Target, U6 snRNA phosphodiesterase from Daphnia: MDMIAAAYGCESDEEDSDPWASSRVSAKRTIGRDEEFSSRPFKKVPNRLPAPKLITHEEPDEVVDDPSQHGNRIRSFPHERGNWASFIYLPWEGDSNFVNSVELITQCFQNYGIELQICDDFHISLTKTFILRHHWIEGFVNSVKKQLNGISRPFQLLGTNVLSVYTNEERNRTFLAINIEDPSGMLNVLTQKMDSCMIEYQLPTFYKEACHHVSIAWCVCDKKEELEKIAAGLKLEIEQTACNMAEVRCKIGNLVKRL

Starting binder, a 90-residue minibinder: MEKLLEQVYEIEDDDGEIYEVFVEALKLPGRLQIYIVMPYKKFIAEAHWDIDTDDREEIEEYMEEAFELFAEEVRKKFPTLRNLKVRRIR

Here is the predicted structure of the unmutated complex.
Amino acid sequence: MDMIAAAYGCESDEEDSDPWASSRVSAKRTIGRDEEFSSRPFKKVPNRLPAPKLITHEEPDEVVDDPSQHGNRIRSFPHERGNWASFIYLPWEGDSNFVNSVELITQCFQNYGIELQICDDFHISLTKTFILRHHWIEGFVNSVKKQLNGISRPFQLLGTNVLSVYTNEERNRTFLAINIEDPSGMLNVLTQKMDSCMIEYQLPTFYKEACHHVSIAWCVCDKKEELEKIAAGLKLEIEQTACNMAEVRCKIGNLVKRL
Amino acid sequence: MEKLLEQVYEIEDDDGEIYEVFVEALKLPGRLQIYIVMPYKKFIAEAHWDIDTDDREEIEEYMEEAFELFAEEVRKKFPTLRNLKVRRIR
């Protein structure tokens, strides 16, 4: 992945956004190794770096996990502070039929003894959860906006009566979701464009997925097999919900950016 | 982002409290970045520089220079770091 992205990144040339202004570029290839590593200047080292712009901010209040997220290997970073958990999504504004269907579905699961919590805000994820550093946020958002130029909006998506079950990477939460049909093919286009942005920043790609979904409810612990058995036995007579997608949003910590 | 190298320092503030400072060399598309982060009380202090080299020894020298510059800036920014003491632990 990274090798291919680096090759294509060289071809894509984002040179117009390169922030070289903050560094003394390239002069250092002429400096031989100083084996008195601990005596490096000794203060006499030529000032190769400019004085930094110190950025200070208070810790983020809270990181809100996306119920549809697939888990995140970025949690293996040794220092968690300074990391903004982020993802890109389409808000899903179902009509009253969709809301009624979600309530009916969760009641069916409750009748089997599985208490599900209905999701607060419905959405379709276009990325996995990824981590941004604070100073990347503006450039990343601009890169995403550039990738979204020319996308025809609105476009329609269809909520089906097909249920899917997912767990997060830690397997401490299980999600129930409705599968989405994409008549225009726009979700595949968007996912590929978002993956291009992810590759540019060496972030995890979303994995090309034939089936997109809207998480509607979740529970604590790994109950994937239990929920799948119940879902397989349900005969859902719910109407297909159509939603017009006009906004792409990026959640960055507690902030939401409209793209 | 790919972390190529890491250096870790400790800063002791004027009250004797110890805080870790992480210095990272990060590979980004088309550039290499030195990034520093220090959690300090309720704040997170950060800085970064772009550099153009692939020589490990030169990168390590940049990271050391970056830390010295960062330490000077946090000394100015926070009254409780006026007499800070530093040491490298990794």
């Amino acid at each position: 992945m990274d090798m291919i992205a680096a090759a294509y990144g060289c071809e894509s040339d984002e040179e117009d956004s390169d922030p070289w202004a903050s560094s003394r570029v390239s002069a250092k290839r002429t400096i031989g190794r100083d084996e008195e590593f601990s005596s490096r200047p000794f203060k006499k080292v030529p000032n190769r770096l400019p004085a930094p712009k110190l950025i200070t901010h208070e810790e983020p209040d809270e990181v809100v996990d996306d119920p549809s997220q697939h888990g995140n290997r970025i949690r293996s970073f040794p220092h968690e502070r300074g990391n903004w958990a982020s993802f890109i999504y389409l808000p899903w504004e179902g009509d009253s039929n969709f809301v009624n269907s979600v309530e009916l579905i969760t009641q069916c699961f409750q009748n089997y003894g599985i208490e599900l919590q209905i999701c607060d805000d419905f959405h379709i994820s276009l990325t996995k959860t990824f981590i941004l550093r604070h100073h990347w946020i503006e450039g990343f958002v601009n890169s995403v906006k550039k990738q979204l130029n020319g996308i025809s909006r609105p476009f329609q998506l269809l909520g089906t009566n097909v249920l899917s079950v997912y767990t997060n990477e830690e397997r401490n939460r299980t999600f129930l979701a409705i599968n989405i049909e994409d008549p225009s093919g726009m979700l595949n286009v968007l996912t590929q464009k978002m993956d291009s942005c992810m590759i540019e920043y060496q972030l995890p790609t979303f994995y090309k997925e034939a089936c997109h979904h809207v998480s509607i409810a979740w529970c604590v612990c790994d109950k994937k097999e239990e929920l799948e058995k119940i879902a397989a036995g349900l005969k859902l007579e719910i109407e297909q919900t159509a939603c017009n997608m006009a906004e792409v949003r990026c959640k960055i910590g507690n902030l939401v950016k409209r793209l | 982002m790919e972390k190529l190298l890491e250096q870790v320092y400790e800063i002791e503030d004027d009250d004797g409290e110890i805080y870790e400072v992480f210095v990272e060399a990060l590979k980004l598309p088309g550039r290499l970045q030195i990034y520093i982060v220090m959690p300090y009380k309720k704040f997170i202090a950060e800085a970064h520089w772009d550099i153009d080299t692939d020589d490990r020894e030169e990168i390590e020298e940049y990271m050391e220079e970056a830390f010295e510059l960062f330490a000077e800036e946090v000394r100015k920014k926070f009254p409780t770091l006026r007499n800070l003491k530093v040491r490298r632990i990794r």

All structures were computed, and each statement about binding is a prediction from a modeled interface, not a measurement. At the outset, a binder strand paired with the target's I55 to E59 stretch, while the binder's helix lay against target R48, L49, P52 and L54. The binder's N-terminus and sheet covered target R133, H135, W136 and E200 to Q202.

Round 1 introduced E58Y and E61Y in the binder's helix, where E58 had grazed target R48 and E61 had formed a salt bridge with it. The variant was predicted to bind worse and was set aside. It had no reliable pose, but removing negative charge beside an arginine was a plausible cause.

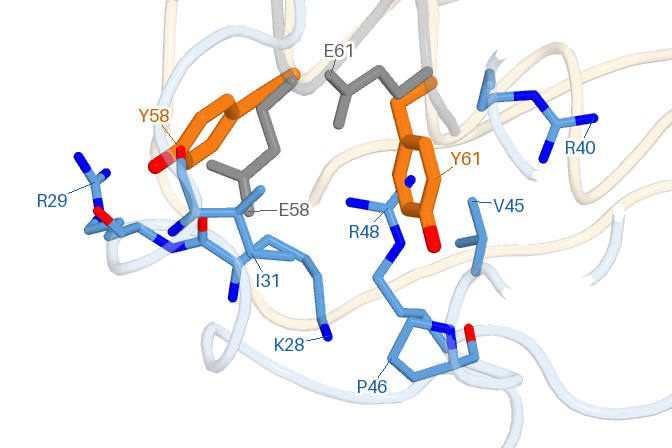
E58Y and E61Y near target R40, V45, P46 and R48, with old side chains gray, new ones orange and target residues blue. These views use one predicted model apiece and draw its polar contacts as dashes; some don't hold up in repeat predictions, and the text doesn't count them.

Round 2 combined Q33E, F43L and F70Y. Binder Q33 had hydrogen-bonded to target H135 and W136, while F43 had rested on target E58 and F70 on target L54. The changes were expected to enhance affinity, and the variant became the working design. All three kept those partners in a shifted pose, although binder K42 lost its salt bridge to target E58. A carboxylate may accept hydrogen bonds from the two rings more strongly than an amide, but the contacts did not establish which change helped.

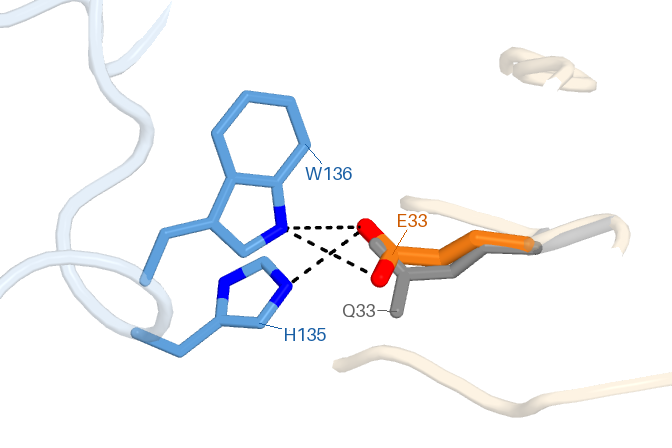
Q33E beside target H135 and W136.

Round 3 paired L26K with E61Q, replacing a leucine that lay against target W136 and the glutamate bridged to target R48. By the model, the variant was far less likely to bind, and it was dropped. No dependable pose emerged. Placing a charge at a hydrophobic contact and neutralizing the salt bridge could each have contributed.

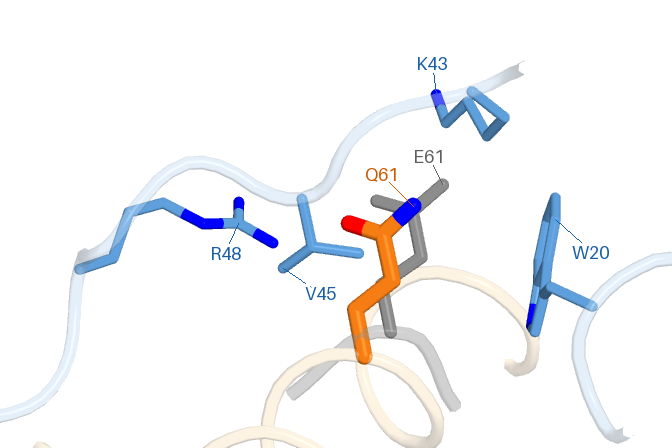
E61Q near target W20, K43, V45 and R48.

In round 4, E33S replaced the hydrogen-bond partner of target H135 and W136, and A45Y replaced an alanine that just brushed target L54 to T56. The predicted effect was strongly negative, so neither was kept. The placement was uncertain, but serine was probably too short to reach the rings, and tyrosine may have crowded the paired strands.

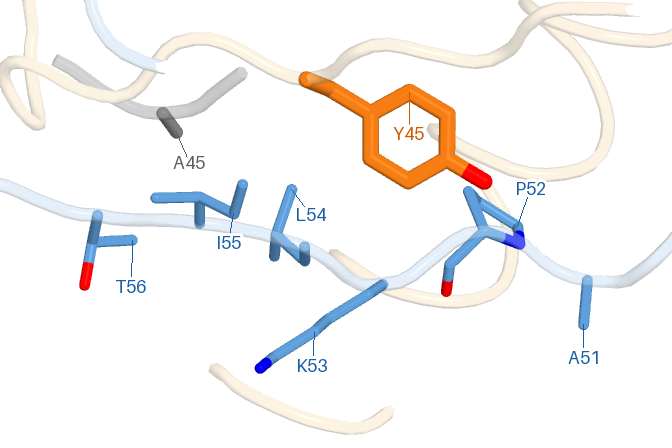
A45Y alongside target A51 to T56.

Round 5 tested E61M and F78Q. Binder E61 had paired with target R48, and F78 had made only glancing contact with target T56. The variant was predicted to bind much worse and was discarded, with no trustworthy pose. Every replacement of E61 had removed its charge and accompanied a predicted loss, suggesting a role for the salt bridge, though none was tested alone.

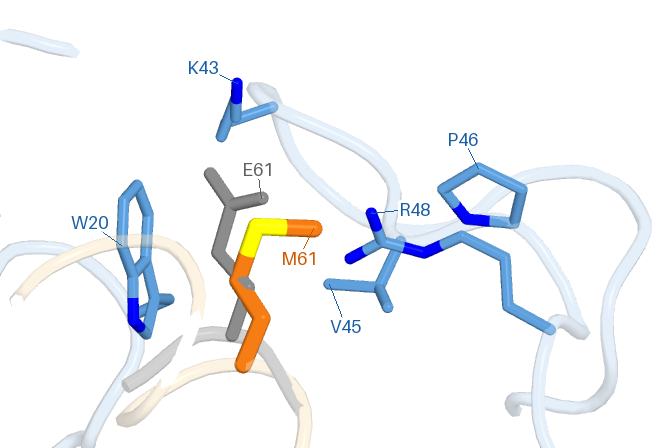
E61M near target V45, P46 and R48.

Round 6 made three conservative changes, L28I, L43I and L84I. Binder L28 had leaned on target W136 and L43 on target E58, while L84 had no lasting target contact. The set was expected to reduce affinity sharply and was rejected. The model settled on no clear pose. Isoleucine branches closer to the backbone than leucine, which may have disturbed the interface or the binder's fold.

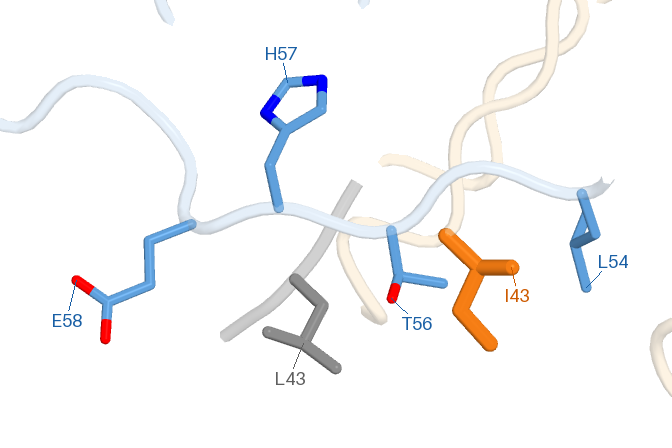
L43I beside target L54, T56, H57 and E58.

Round 7 brought E46K, E68L and A71L. Binder E46 had joined target I55 backbone to backbone and hydrogen-bonded to target H57. Binder E68 had formed a salt bridge with target R29, and A71 had no regular partner. The predicted effect was strongly negative, and the working design stood. Without a credible pose, the loss of either acidic side chain remained only a possible explanation.

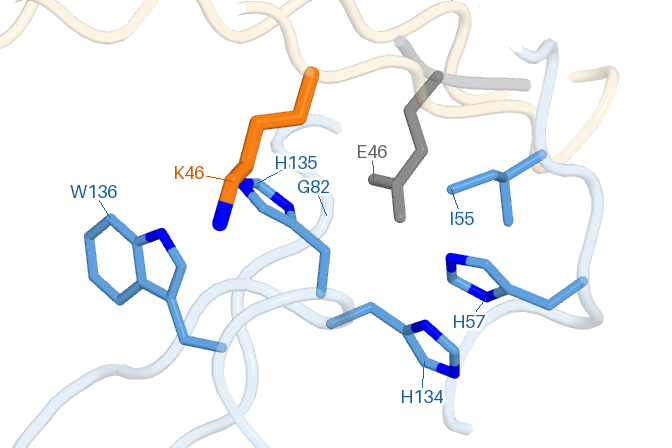
E46K near target I55, H57 and H134 to W136.

Round 8 combined M1D, E46N and E73Y. Binder M1 had lain against target R133 and W136, E46 had engaged target I55 and H57, and E73 had rested on target P52 and L54. The variant was less likely to bind, by the model, and was not retained. In a different pose, D1 only skimmed target R81, N46 kept just the backbone bond to I55, and Y73 hydrogen-bonded to target T56. That bond apparently could not offset the lost contacts.

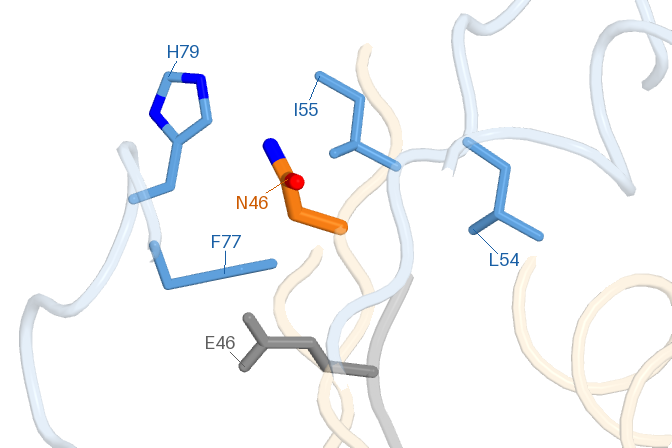
E46N with target L54, I55, F77 and H79.

Round 9 introduced M1W, F22H and P39E. Besides touching target R133 and W136, binder M1 had made a backbone hydrogen bond with target Q202, whereas F22 and P39 had no consistent target contact. The variant was predicted to bind far better and became the working design. In a shifted pose, W1 kept the methionine's contacts, reached target I131 and hydrogen-bonded to its backbone, and added a backbone bond with target Y201. Binder H22 hydrogen-bonded to target R81, while E39 sat near the like-charged target E59. The indole's broad surface and NH donor, together with the histidine's new bond, probably outweighed any repulsion.

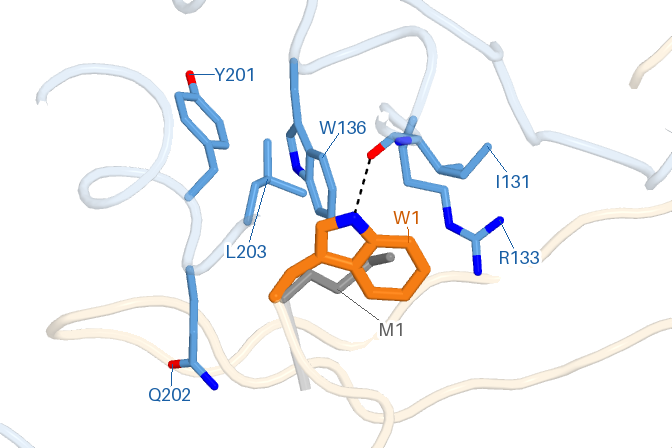
M1W among target I131, R133, W136 and Y201 to L203.

Round 10 tested L32I, at a position without a persistent target contact, and K77E, at a lysine lying on target L54. Predicted binding was essentially unchanged, and neither was adopted. The pose shifted, but I32 gained no partner and E77 still touched L54. That contact probably relied on the side chain's carbon stem more than its charge.

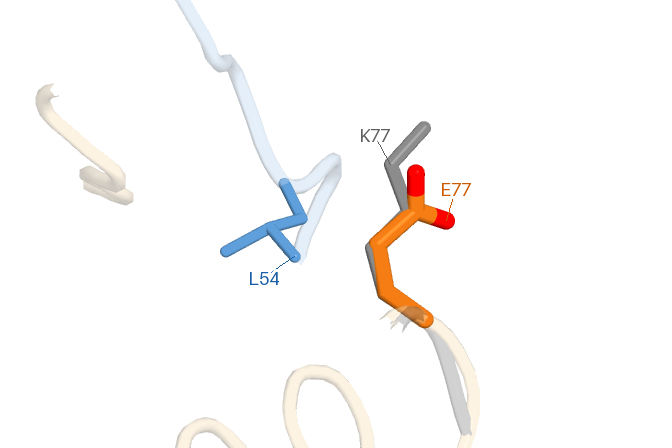
K77E against target L54.

Round 11 made E33R, E39A and D54Q. Binder E33 had hydrogen-bonded to target H135 and W136, E39 had been near target E59, and D54 had no stable partner. The changes were expected to reduce affinity greatly and were dropped. The pose moved, and R33 touched H135 without either hydrogen bond. Binder A39 met target R81 and Q54 stayed unengaged, while W1 lost target I131 and H22 lost its bond to R81. Arginine cannot accept hydrogen bonds as glutamine and glutamate do, which may explain part of the decline.

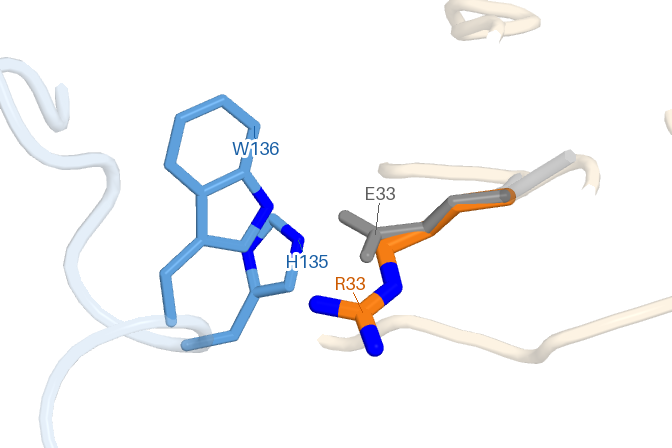
E33R beside target H135 and W136.

Round 12 paired W1E with P29Y. Binder W1 had contacted target I131, R133, W136, Y201 and Q202, and P29 had sat against target E200 to Q202. The variant was predicted to bind far worse and was set aside. In a shifted pose, E1 formed a salt bridge with R133 but lost I131 and Y201, and Y29 hydrogen-bonded to the E200 backbone. As with aspartate earlier, an acid seemed a poor substitute for nonpolar bulk at position 1.

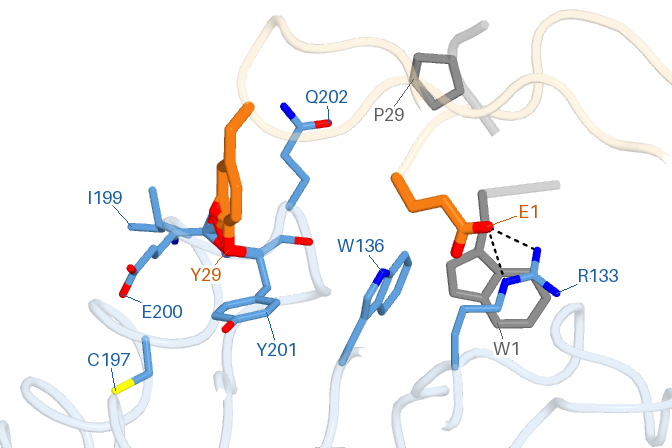
W1E and P29Y with target R133, W136 and I199 to Q202.

Round 13 tested L32W and Y35F. Binder L32 had no steady partner on the target, while Y35 had lain against target R133 and H135. The predicted effect was negative, and both were discarded. Binder W32 remained unengaged and F35 kept the tyrosine's contacts. Binder E33 gained a salt bridge with R133, but W1 lost its hydrogen bonds to target I131 and Y201. The cost may therefore have been indirect, through the seating of the N-terminus.

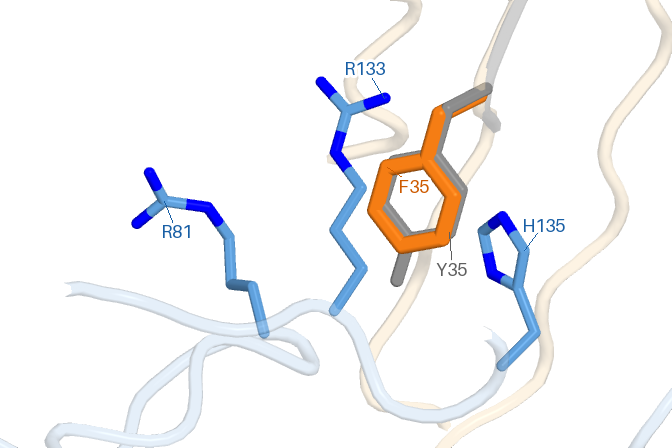
Y35F with target R81, R133 and H135.

Round 14 introduced E12L and V86T at binder strand positions that had lacked sustained target contact. By the model, the variant was more likely to bind, and it became the working design. With a shift in pose, L12 rested on target F37 and T86 made a backbone hydrogen bond with target S38. Leucine likely suited the aromatic ring better than glutamate. The bond to S38 did not involve the threonine side chain, so the role of V86T was unclear.

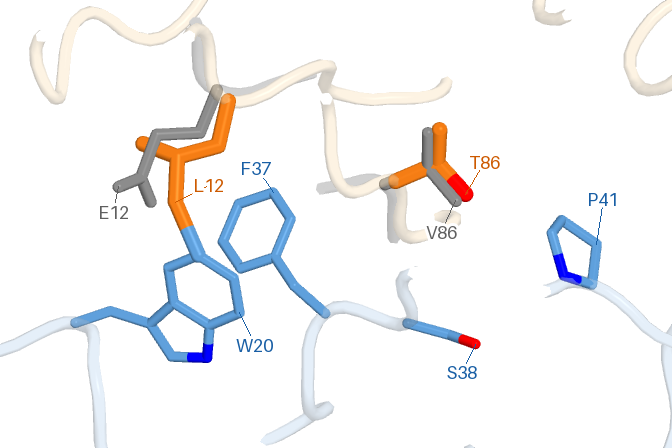
V86T and E12L near target F37, S38 and P41.

The round 14 design was the best overall, with a confidently modeled interface, and was predicted to bind far better than the starting binder. It carried M1W, E12L, F22H, Q33E, P39E, F43L, F70Y and V86T.

Final sequence: WEKLLEQVYEILDDDGEIYEVHVEALKLPGRLEIYIVMEYKKLIAEAHWDIDTDDREEIEEYMEEAFELYAEEVRKKFPTLRNLKTRRIR

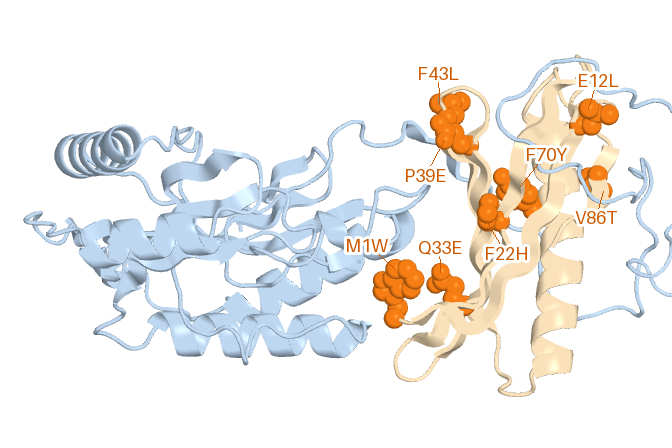
The final complex, with the target pale blue, the binder pale orange and side chains that differ from the start as orange spheres.

Because the changes came in groups, preferences at single positions remained inferences. The predictions favored tryptophan at binder position 1 against target I131, R133 and W136, with leucines at 26 and 28 also covering W136. They favored a long hydrogen-bond acceptor at 33 for target H135 and W136, histidine at 22 for target R81, and leucine at 12 for target F37. Binder I44 and E46 maintained the strand pairing with target H57 and I55, while W49 and the helix covered target L49, P52 and L54. The predictions argued against acids at binder position 1, serine or arginine at 33, bulk at 45, and replacing E46. They also favored keeping binder E61, although its salt bridge to target R48 was not among the final contacts.